# Reviewing a minibinder against Acidihalobacter CheC

The target is the chemotaxis protein CheC from Acidihalobacter, possibly a single domain of it: MNAAEMQVFVDATTHYFTQSTGLEAEVHAPYLSDTEVPDIFDYTGVISVVGEFRGCIYFSAPRAMMRHLLIEMGEQNHSDDYLLDMIGEIANTLSGNARRYFGPEFIISVPVSLKGELTDIRPPSDLRPYVIPVRWKSYRSVLVICVERG

The starting design is a 71-residue minibinder: MTDEERKRRRREIVRANRGEGLNPFAAFYLTDEEFEEYVAALRRLRADPSDPEAQAAYNRLKDIIVDRFYQ

The predicted pose of the binder on its target:
């Protein structure tokens, strides 16, 4: 994966927040991480990628951001189950949009949603992840792309 | 049944078939037939995450959801 290919994810993220909330997210320029597992927040949605590609994609956000997203979408239930559902859905939608550009051999898994687990993310150990910082309202979140053509 | 009730019911069915991950957009973006296919694919993937037929169905239906979402 290269920086130009990361623009696909930047655009998908921008459109996701506008489409789902009516508010634009501030999506910052992608950069290569110096660490194998970049910082994560309270909730993380993880997608595995297989086929001609290998690795994972994850989106991580603070609890407060996830609650606010549910409010903007008109959802009255803010339990952990709904927050986990939402973080998994974000990761799933952003990864699914990538399939439009990388083709049918970019095969995505059903998402795994995690709460408070900072050490349980298992990206491929030989890949440097791209990090895409995302700010929505006053909240910071992150989209992490750790994928290669196999 | 209201659109909100239909979405809630679909969300519960998806959750029951794949554990935690939920796609609330399936309630807006899939026909009843497409939704049945989606749930069937999720059931198979829950039993065998490497099932190639179920992976293909899941990814195809996800493409439909995403395409309709981004219109």
């Amino acid at each position: 994966m290269n920086a130009a290919e990361m623009q696909v994810f930047v655009d998908a993220t921008t459109h996701y927040f506008t489409q789902s909330t009516g508010l634009e997210a501030e999506v910052h320029a992608p950069y290569l991480s110096d660490t194998e597992v970049p910082d994560i927040f309270d909730y993380t949605g993880v997608i595995s990628v297989v086929g001609e590609f290998r690795g994972c994609i994850y989106f991580s956000a603070p609890r407060a951001m996830m609650r606010h997203l549910l409010i903007e979408m008109g959802e009255q239930n803010h339990s952990d189950d709904y927050l986990l559902d939402m973080i998994g859905e974000i990761a799933n939608t952003l990864s699914g949009n990538a399939r439009r550009y990388f083709g049918p051999e970019f095969i995505i898994s059903v998402p795994v949603s995690l709460k408070g687990e900072l050490t349980d993310i298992r990206p491929p150990s030989d890949l440097r992840p791209y990090v895409i910082p995302v700010r929505w309202k006053s909240y910071r979140s992150v989209l992490v792309i750790c994928v290669e053509r196999g | 049944m209201t659109d909100e009730e239909r979405k809630r019911r679909r969300r519960e069915i998806v959750r029951a078939n794949r554990g935690e991950g939920l796609n609330p957009f399936a309630a807006f973006y899939l026909t009843d037939e497409e939704f049945e296919e989606y749930v069937a694919a999720l059931r198979r993937l829950r039993a065998d995450p490497s099932d190639p037929e179920a992976q293909a169905a899941y990814n195809r239906l996800k493409d439909i959801i995403v395409d309709r979402f981004y219109q």

The site is largely helical, with acidic Asp81, Asp85 and Glu89 toward one end, basic Arg99 toward the other, and the Ile107–Pro111 stretch alongside. The binder's first helix and following loop face the acidic region, while its third helix lies across target Asn92, Gly96 and Tyr16. All structures and binding outcomes here are computed estimates, not measurements.

## 1. N23P

N23P is predicted to improve binding and becomes the running best. Proline rests against target Glu89 as asparagine did, while binder Leu22 loses contact with target Asp85. The contacts do not explain the gain, though proline may stiffen the loop.

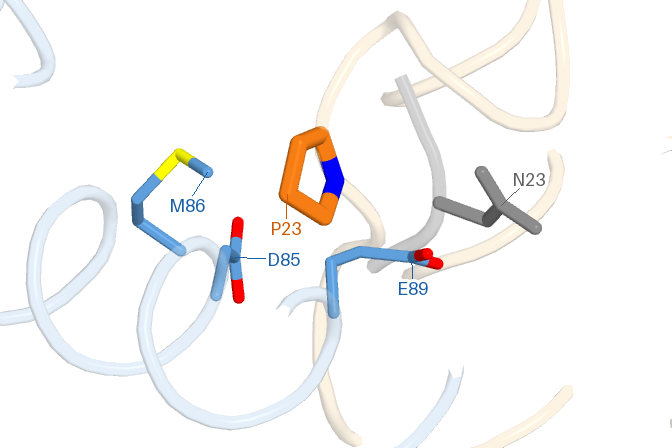
N23P near target Asp85, Met86 and Glu89, with the old side chain overlaid in gray, the new one orange and target residues blue. The close-ups each come from a single predicted structure, whose polar contacts are dashed; the text goes by what most predictions agree on, which may be fewer bonds.

## 2. E4V, A26D, F69Y

With E4V, A26D and F69Y, predicted binding is weaker. Position 4 has no steady target contact either way. In the loop, Asp26 brings negative charge beside target Glu89, and in the third helix, Tyr69 keeps target Gln19 but loses Tyr16 and Thr93. Repulsion or lost packing could be responsible.

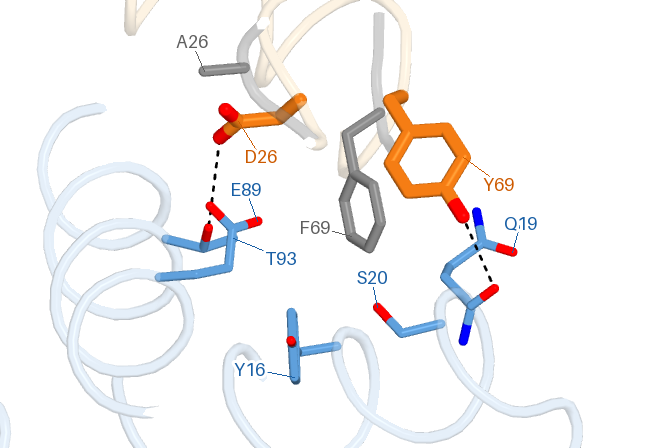
F69Y and A26D with target Tyr16, Gln19, Glu89 and Thr93.

## 3. R15H

R15H brings a predicted gain and is carried forward. This first-helix position trades salt bridges with target Asp81 and Asp85 for hydrogen bonds to Asn77 and Tyr82, plus packing against Tyr82. Binder Pro24 also reaches target Asp85 and Met86, and binder Phe25 reaches target Leu70, suggesting that the shorter histidine lets the loop settle closer.

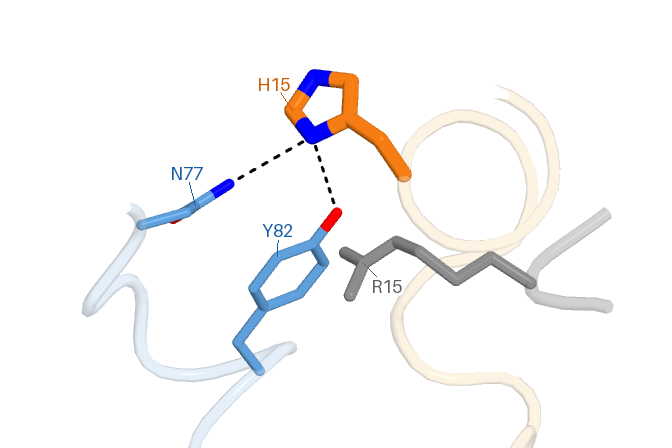
R15H, old overlaid on new, with target Asn77 and Tyr82.

## 4. Y58A, D63T, Q71M

Together, Y58A, D63T and Q71M cause a large predicted loss. The mutant cannot be placed reliably, so its contacts are unknown. It removes the Tyr58 side chain that met target Asn92, Ser109 and Val110, and the Asp63 charge that paired with target Arg99. Binder Gln71 only grazed the target, so the other substitutions are likelier causes.

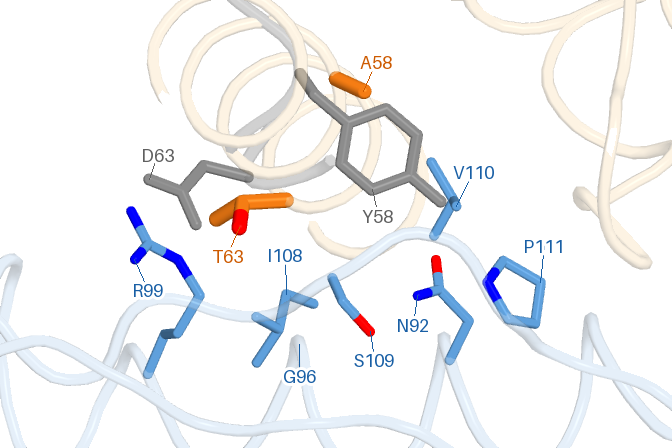
Y58A and D63T laid onto the earlier pose, with target Asn92, Arg99 and Val110.

## 5. K62F

K62F is expected to hurt binding. In the third helix, lysine hydrogen-bonds to target Asn92 and touches Gly96. Phenylalanine lies against target Asn92 and Thr93 but cannot make that bond, and its packing apparently does not compensate.

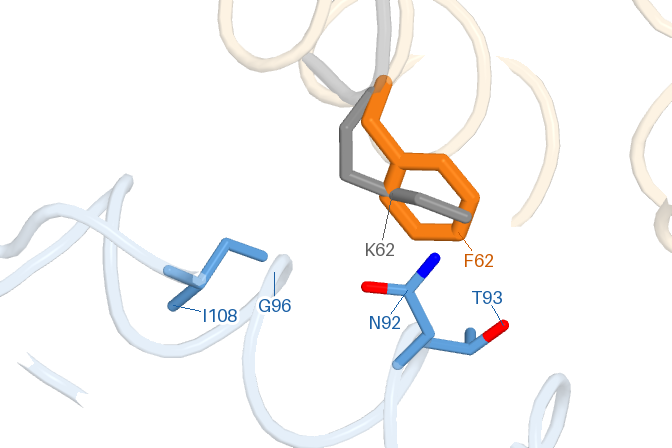
K62F with target Asn92, Thr93 and Gly96.

## 6. R11T

The predicted effect of R11T is negative. Arginine in the first helix only brushes target Glu75 and Tyr82, and threonine makes no lasting contact. The cost may be indirect: binder Phe25 loses target Leu70, and binder Phe69 loses its backbone hydrogen bond to target Gln19.

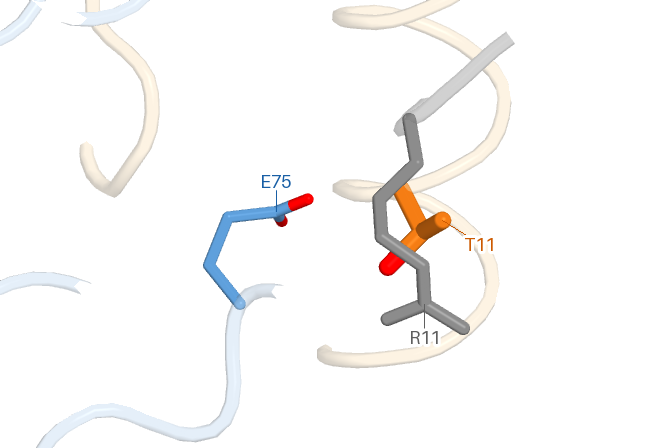
R11T beside target Glu75.

## 7. D63E

Predicted binding is much weaker with D63E, although the salt bridge to target Arg99 survives. Across the interface, binder Phe25 loses target Leu70 and Met86. The longer side chain may shift the whole binder, but the local contacts do not explain so large a loss.

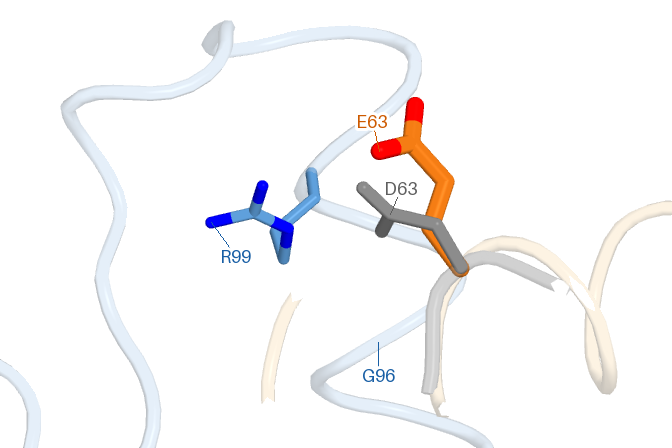
D63E with target Gly96 and Arg99.

## 8. G21Y

G21Y is predicted to impair binding. Tyrosine keeps the backbone hydrogen bond to target Asp85 and adds packing there and against Tyr82. However, binder Gly19 and Pro24 lose target Asp85, and binder Arg18 loses target Asp81. Glycine may permit a loop shape that a bulky residue disturbs.

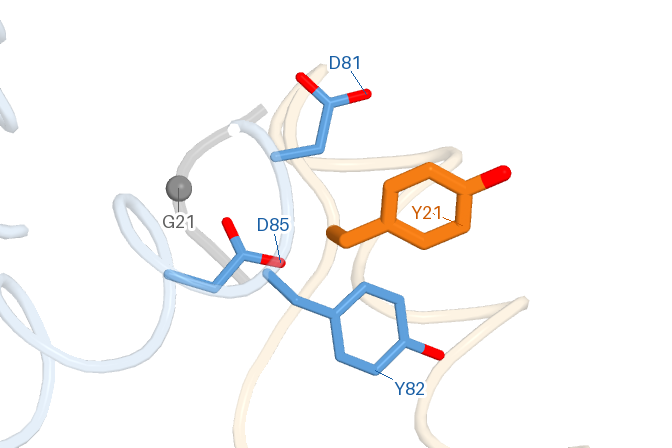
G21Y, old overlaid on new, with target Asp81, Tyr82 and Asp85.

## 9. H15R, F25N, V66I

Combining H15R, F25N and V66I gives a predicted loss. The restored Arg15 does not recover its salt bridges, and Asn25 gives up the ring's contacts with target Leu70, Met73 and Met86. Ile66 retains valine's contacts and adds target Thr93. Lost hydrophobic packing is a plausible cause, though the effects are not separated here.

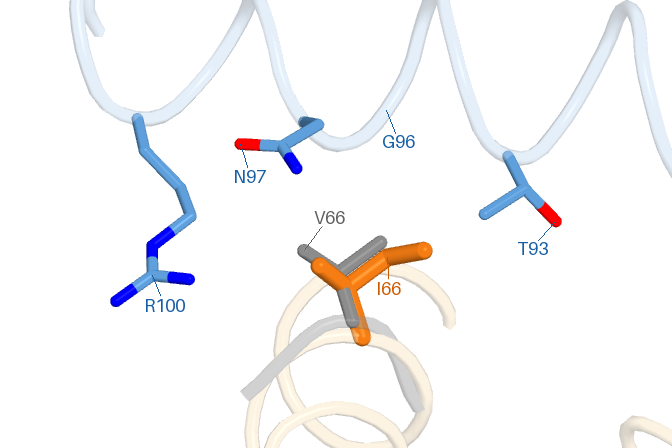
V66I with target Thr93, Gly96, Asn97 and Arg100.

## 10. R11T, P24V, A26L

With R11T, P24V and A26L, predicted binding is stronger, and this mutant becomes the running best. Val24 gives up proline's packing, but both it and Leu26 form backbone hydrogen bonds to target Glu89, whose carboxylate suits backbone NH groups. Leu26 also covers target Thr93.

In the first helix, Thr11 hydrogen-bonds to target Glu75, while binder Arg10 gains a salt bridge to that glutamate and meets target Met73 through packing and a bond to its backbone. Since R11T alone was unfavorable, the gain probably depends on one or both loop substitutions.

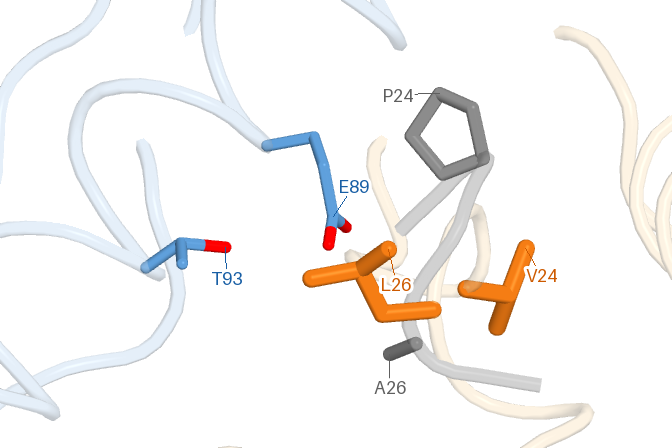
P24V and A26L, old overlaid on new, with target Glu89 and Thr93.

## 11. N17H, R18K, P23A

N17H, R18K and P23A are together expected to hurt binding greatly. His17 loses a marginal contact with target Asp85, Lys18 leaves target Tyr82, and Ala23 lacks the packing that proline now makes against target Asn92 and Pro111. Binder Arg10 and Thr11 also release target Glu75, suggesting that the disturbance spreads along the first helix.

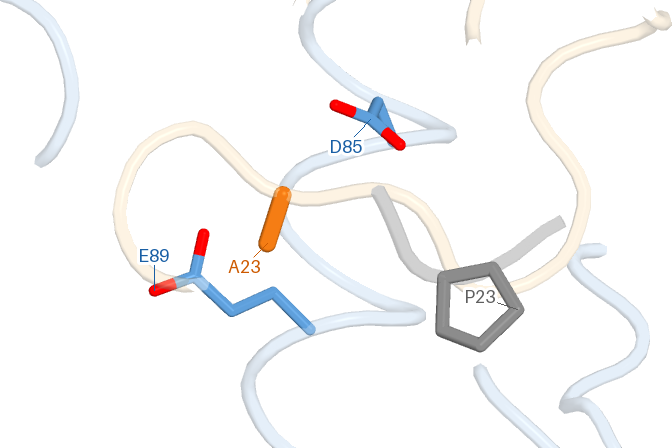
P23A, old overlaid on new, with target Asp85 and Glu89.

## 12. F25N

F25N alone produces a large predicted loss. The loop's backbone hydrogen bond to target Glu89 remains, but packing against Leu70, Asp85 and Met86 disappears, as do the binder's bonds to target Glu75. A small polar amide seems unable to replace a ring against leucine and methionine.

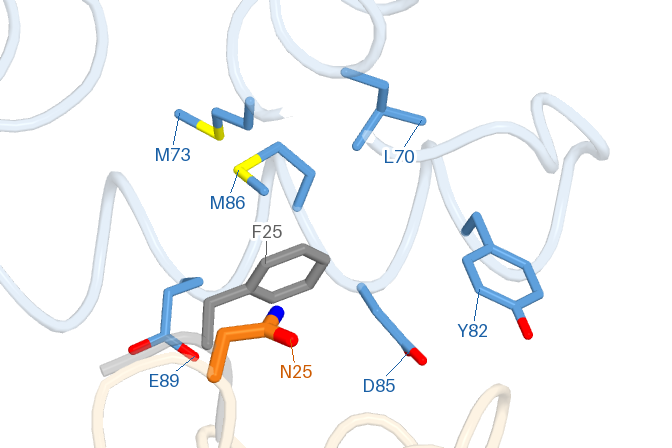
F25N with target Leu70, Asp85, Met86 and Glu89.

## 13. Q55F

The predicted effect of Q55F is strongly negative. Glutamine in the third helix touches target Ile107, and phenylalanine extends that contact to Ile108 and Ser109. Binder Thr11 loses its bond to target Glu75, but this hardly accounts for the size of the drop.

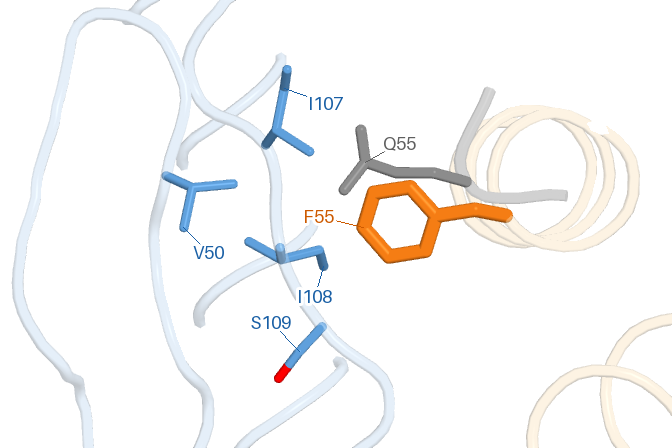
Q55F with target Ile107, Ile108 and Ser109.

## 14. Y70M

Y70M is predicted to impair binding severely. At the end of the third helix, tyrosine sits among target Ala12, His15, Thr93 and Asn97 and hydrogen-bonds to the Ala12 backbone. Methionine keeps only target His15, so this pocket appears to favor a ring with a polar tip.

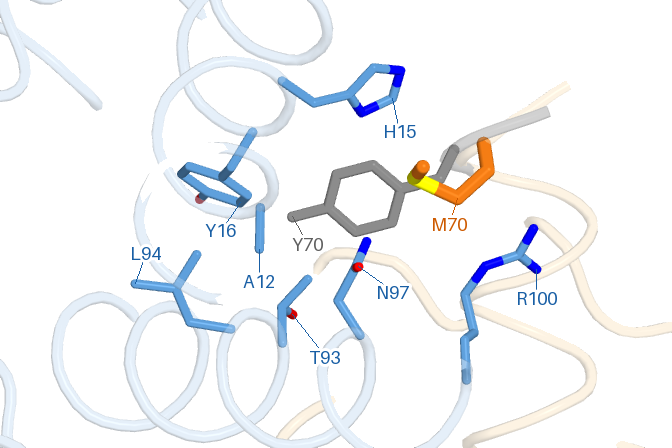
Y70M with target Ala12, His15, Thr93 and Asn97.

## 15. K62D

K62D makes predicted binding far weaker. Aspartate still hydrogen-bonds to target Asn92 but loses lysine's packing there, and binder Arg10 lets go of target Met73 and Glu75. Both the shorter reach and a negative charge in the vicinity of target Glu89 may contribute.

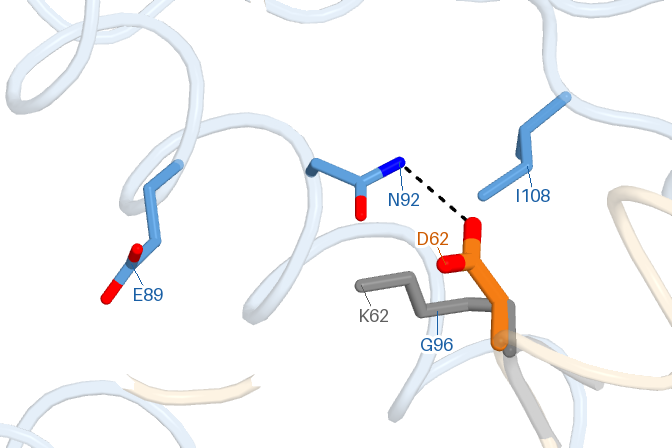
K62D with target Glu89, Asn92 and Gly96.

## 16. Y58W

A large predicted loss follows Y58W. Tryptophan preserves the contacts with target Ser109 and Val110 but loses the Asn92 hydrogen bond and Ile108 packing. The first helix's bonds to target Met73 and Glu75 also go. Tyrosine's shape and hydroxyl probably bridge the target's helix and strand better.

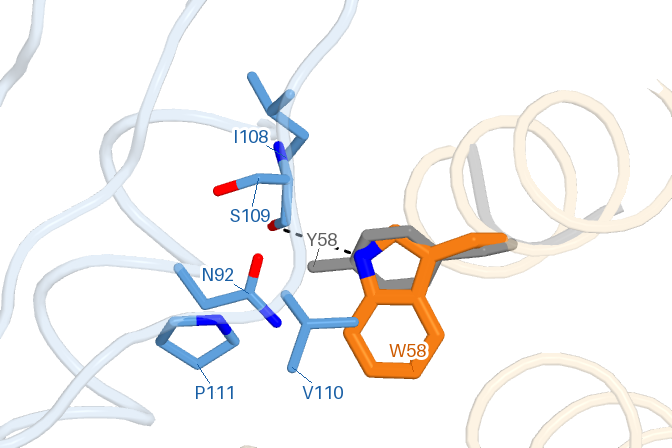
Y58W with target Asn92, Ile108, Ser109 and Val110.

## 17. K7E

K7E is expected to hurt binding. Either side chain only skims the target near Met73, yet binder Arg10 and Thr11 lose their bonds to target Glu75. The new acid, one helical turn from them, may repel that glutamate or compete for the arginine.

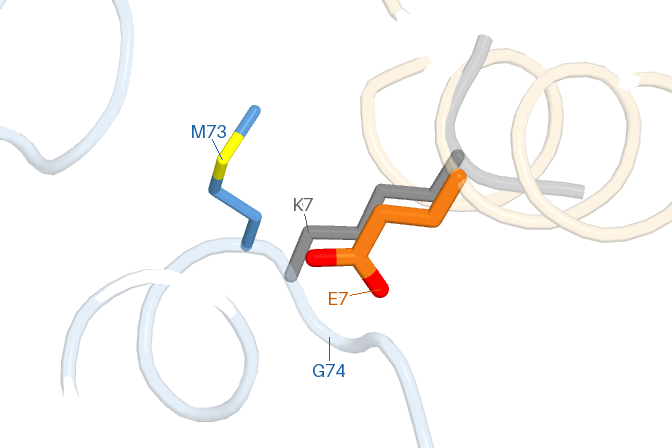
K7E with target Met73 and Gly74.

## 18. R10H, Y58L, K62N

Predicted binding is much weaker with R10H, Y58L and K62N. His10 loses target Met73 and Glu75, Leu58 retains only target Val110, and Asn62 keeps the hydrogen bond to target Asn92 without the packing. Each shorter side chain gives something up, so none can be singled out.

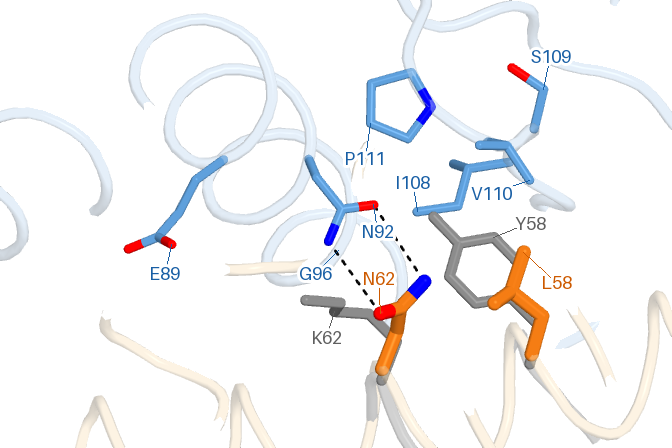
Y58L and K62N with target Asn92, Ile108 and Val110.

## 19. P23H

P23H has a strongly negative predicted effect. Histidine lies against target Asp85, Met86 and Glu89 instead of Asn92 and Pro111, and binder Arg10 loses target Met73 and Glu75. This again suggests that proline holds the loop in a useful shape.

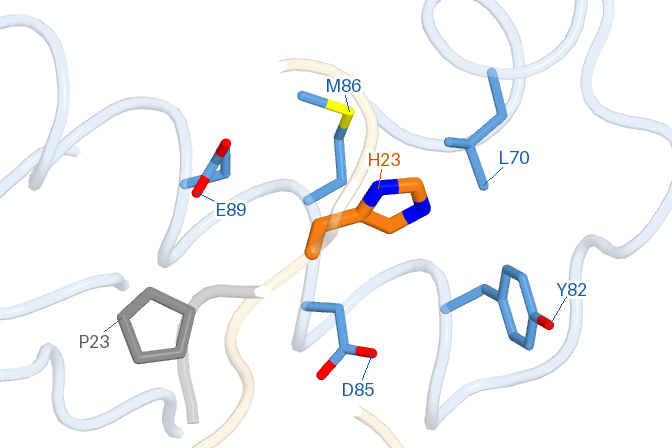
P23H, old overlaid on new, with target Asp85, Met86 and Glu89.

## The overall best and what the target favors

The best design is mutant 10, which carries R11T, R15H, N23P, P24V and A26L and has far stronger predicted binding than the start: MTDEERKRRRTEIVHANRGEGLPVFLAFYLTDEEFEEYVAALRRLRADPSDPEAQAAYNRLKDIIVDRFYQ

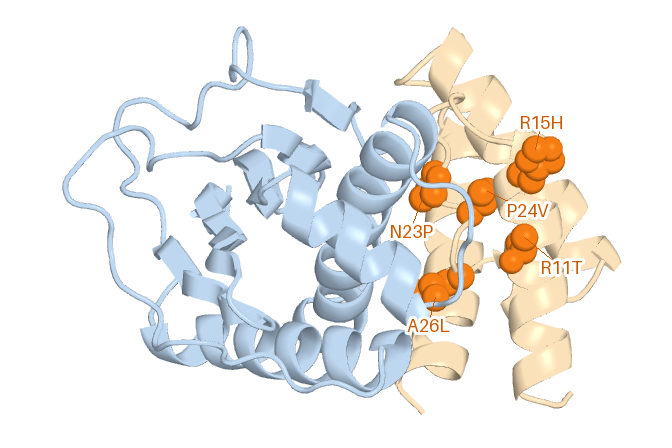
The final complex, with the target pale blue, the binder pale orange and substituted side chains as orange spheres.

On the binder's third helix, the predictions favor tyrosines at 58 and 70, each combining packing with hydrogen bonding, a long basic Lys62 against target Asn92, and a short acidic Asp63 opposite target Arg99. Binder Val66 and Phe69 add nonpolar packing, though neither was changed alone.

In the loop, they favor Gly21, Pro23, a large hydrophobic Phe25 against target Leu70 and Met86, and backbone groups free to bond with target Asp85 and Glu89. Val24 and Leu26 are supported as a set with Thr11. On the first helix, the preferred arrangement puts His15 against target Tyr82, and Arg10 and Thr11 beside target Glu75.

The predictions argue against new acids near target Glu75 or Glu89, bulky rings at binder positions 21, 55 and 62, and even conservative swaps such as D63E and Y58W. Added local contact often comes with losses elsewhere, so each substitution is best judged across the whole interface.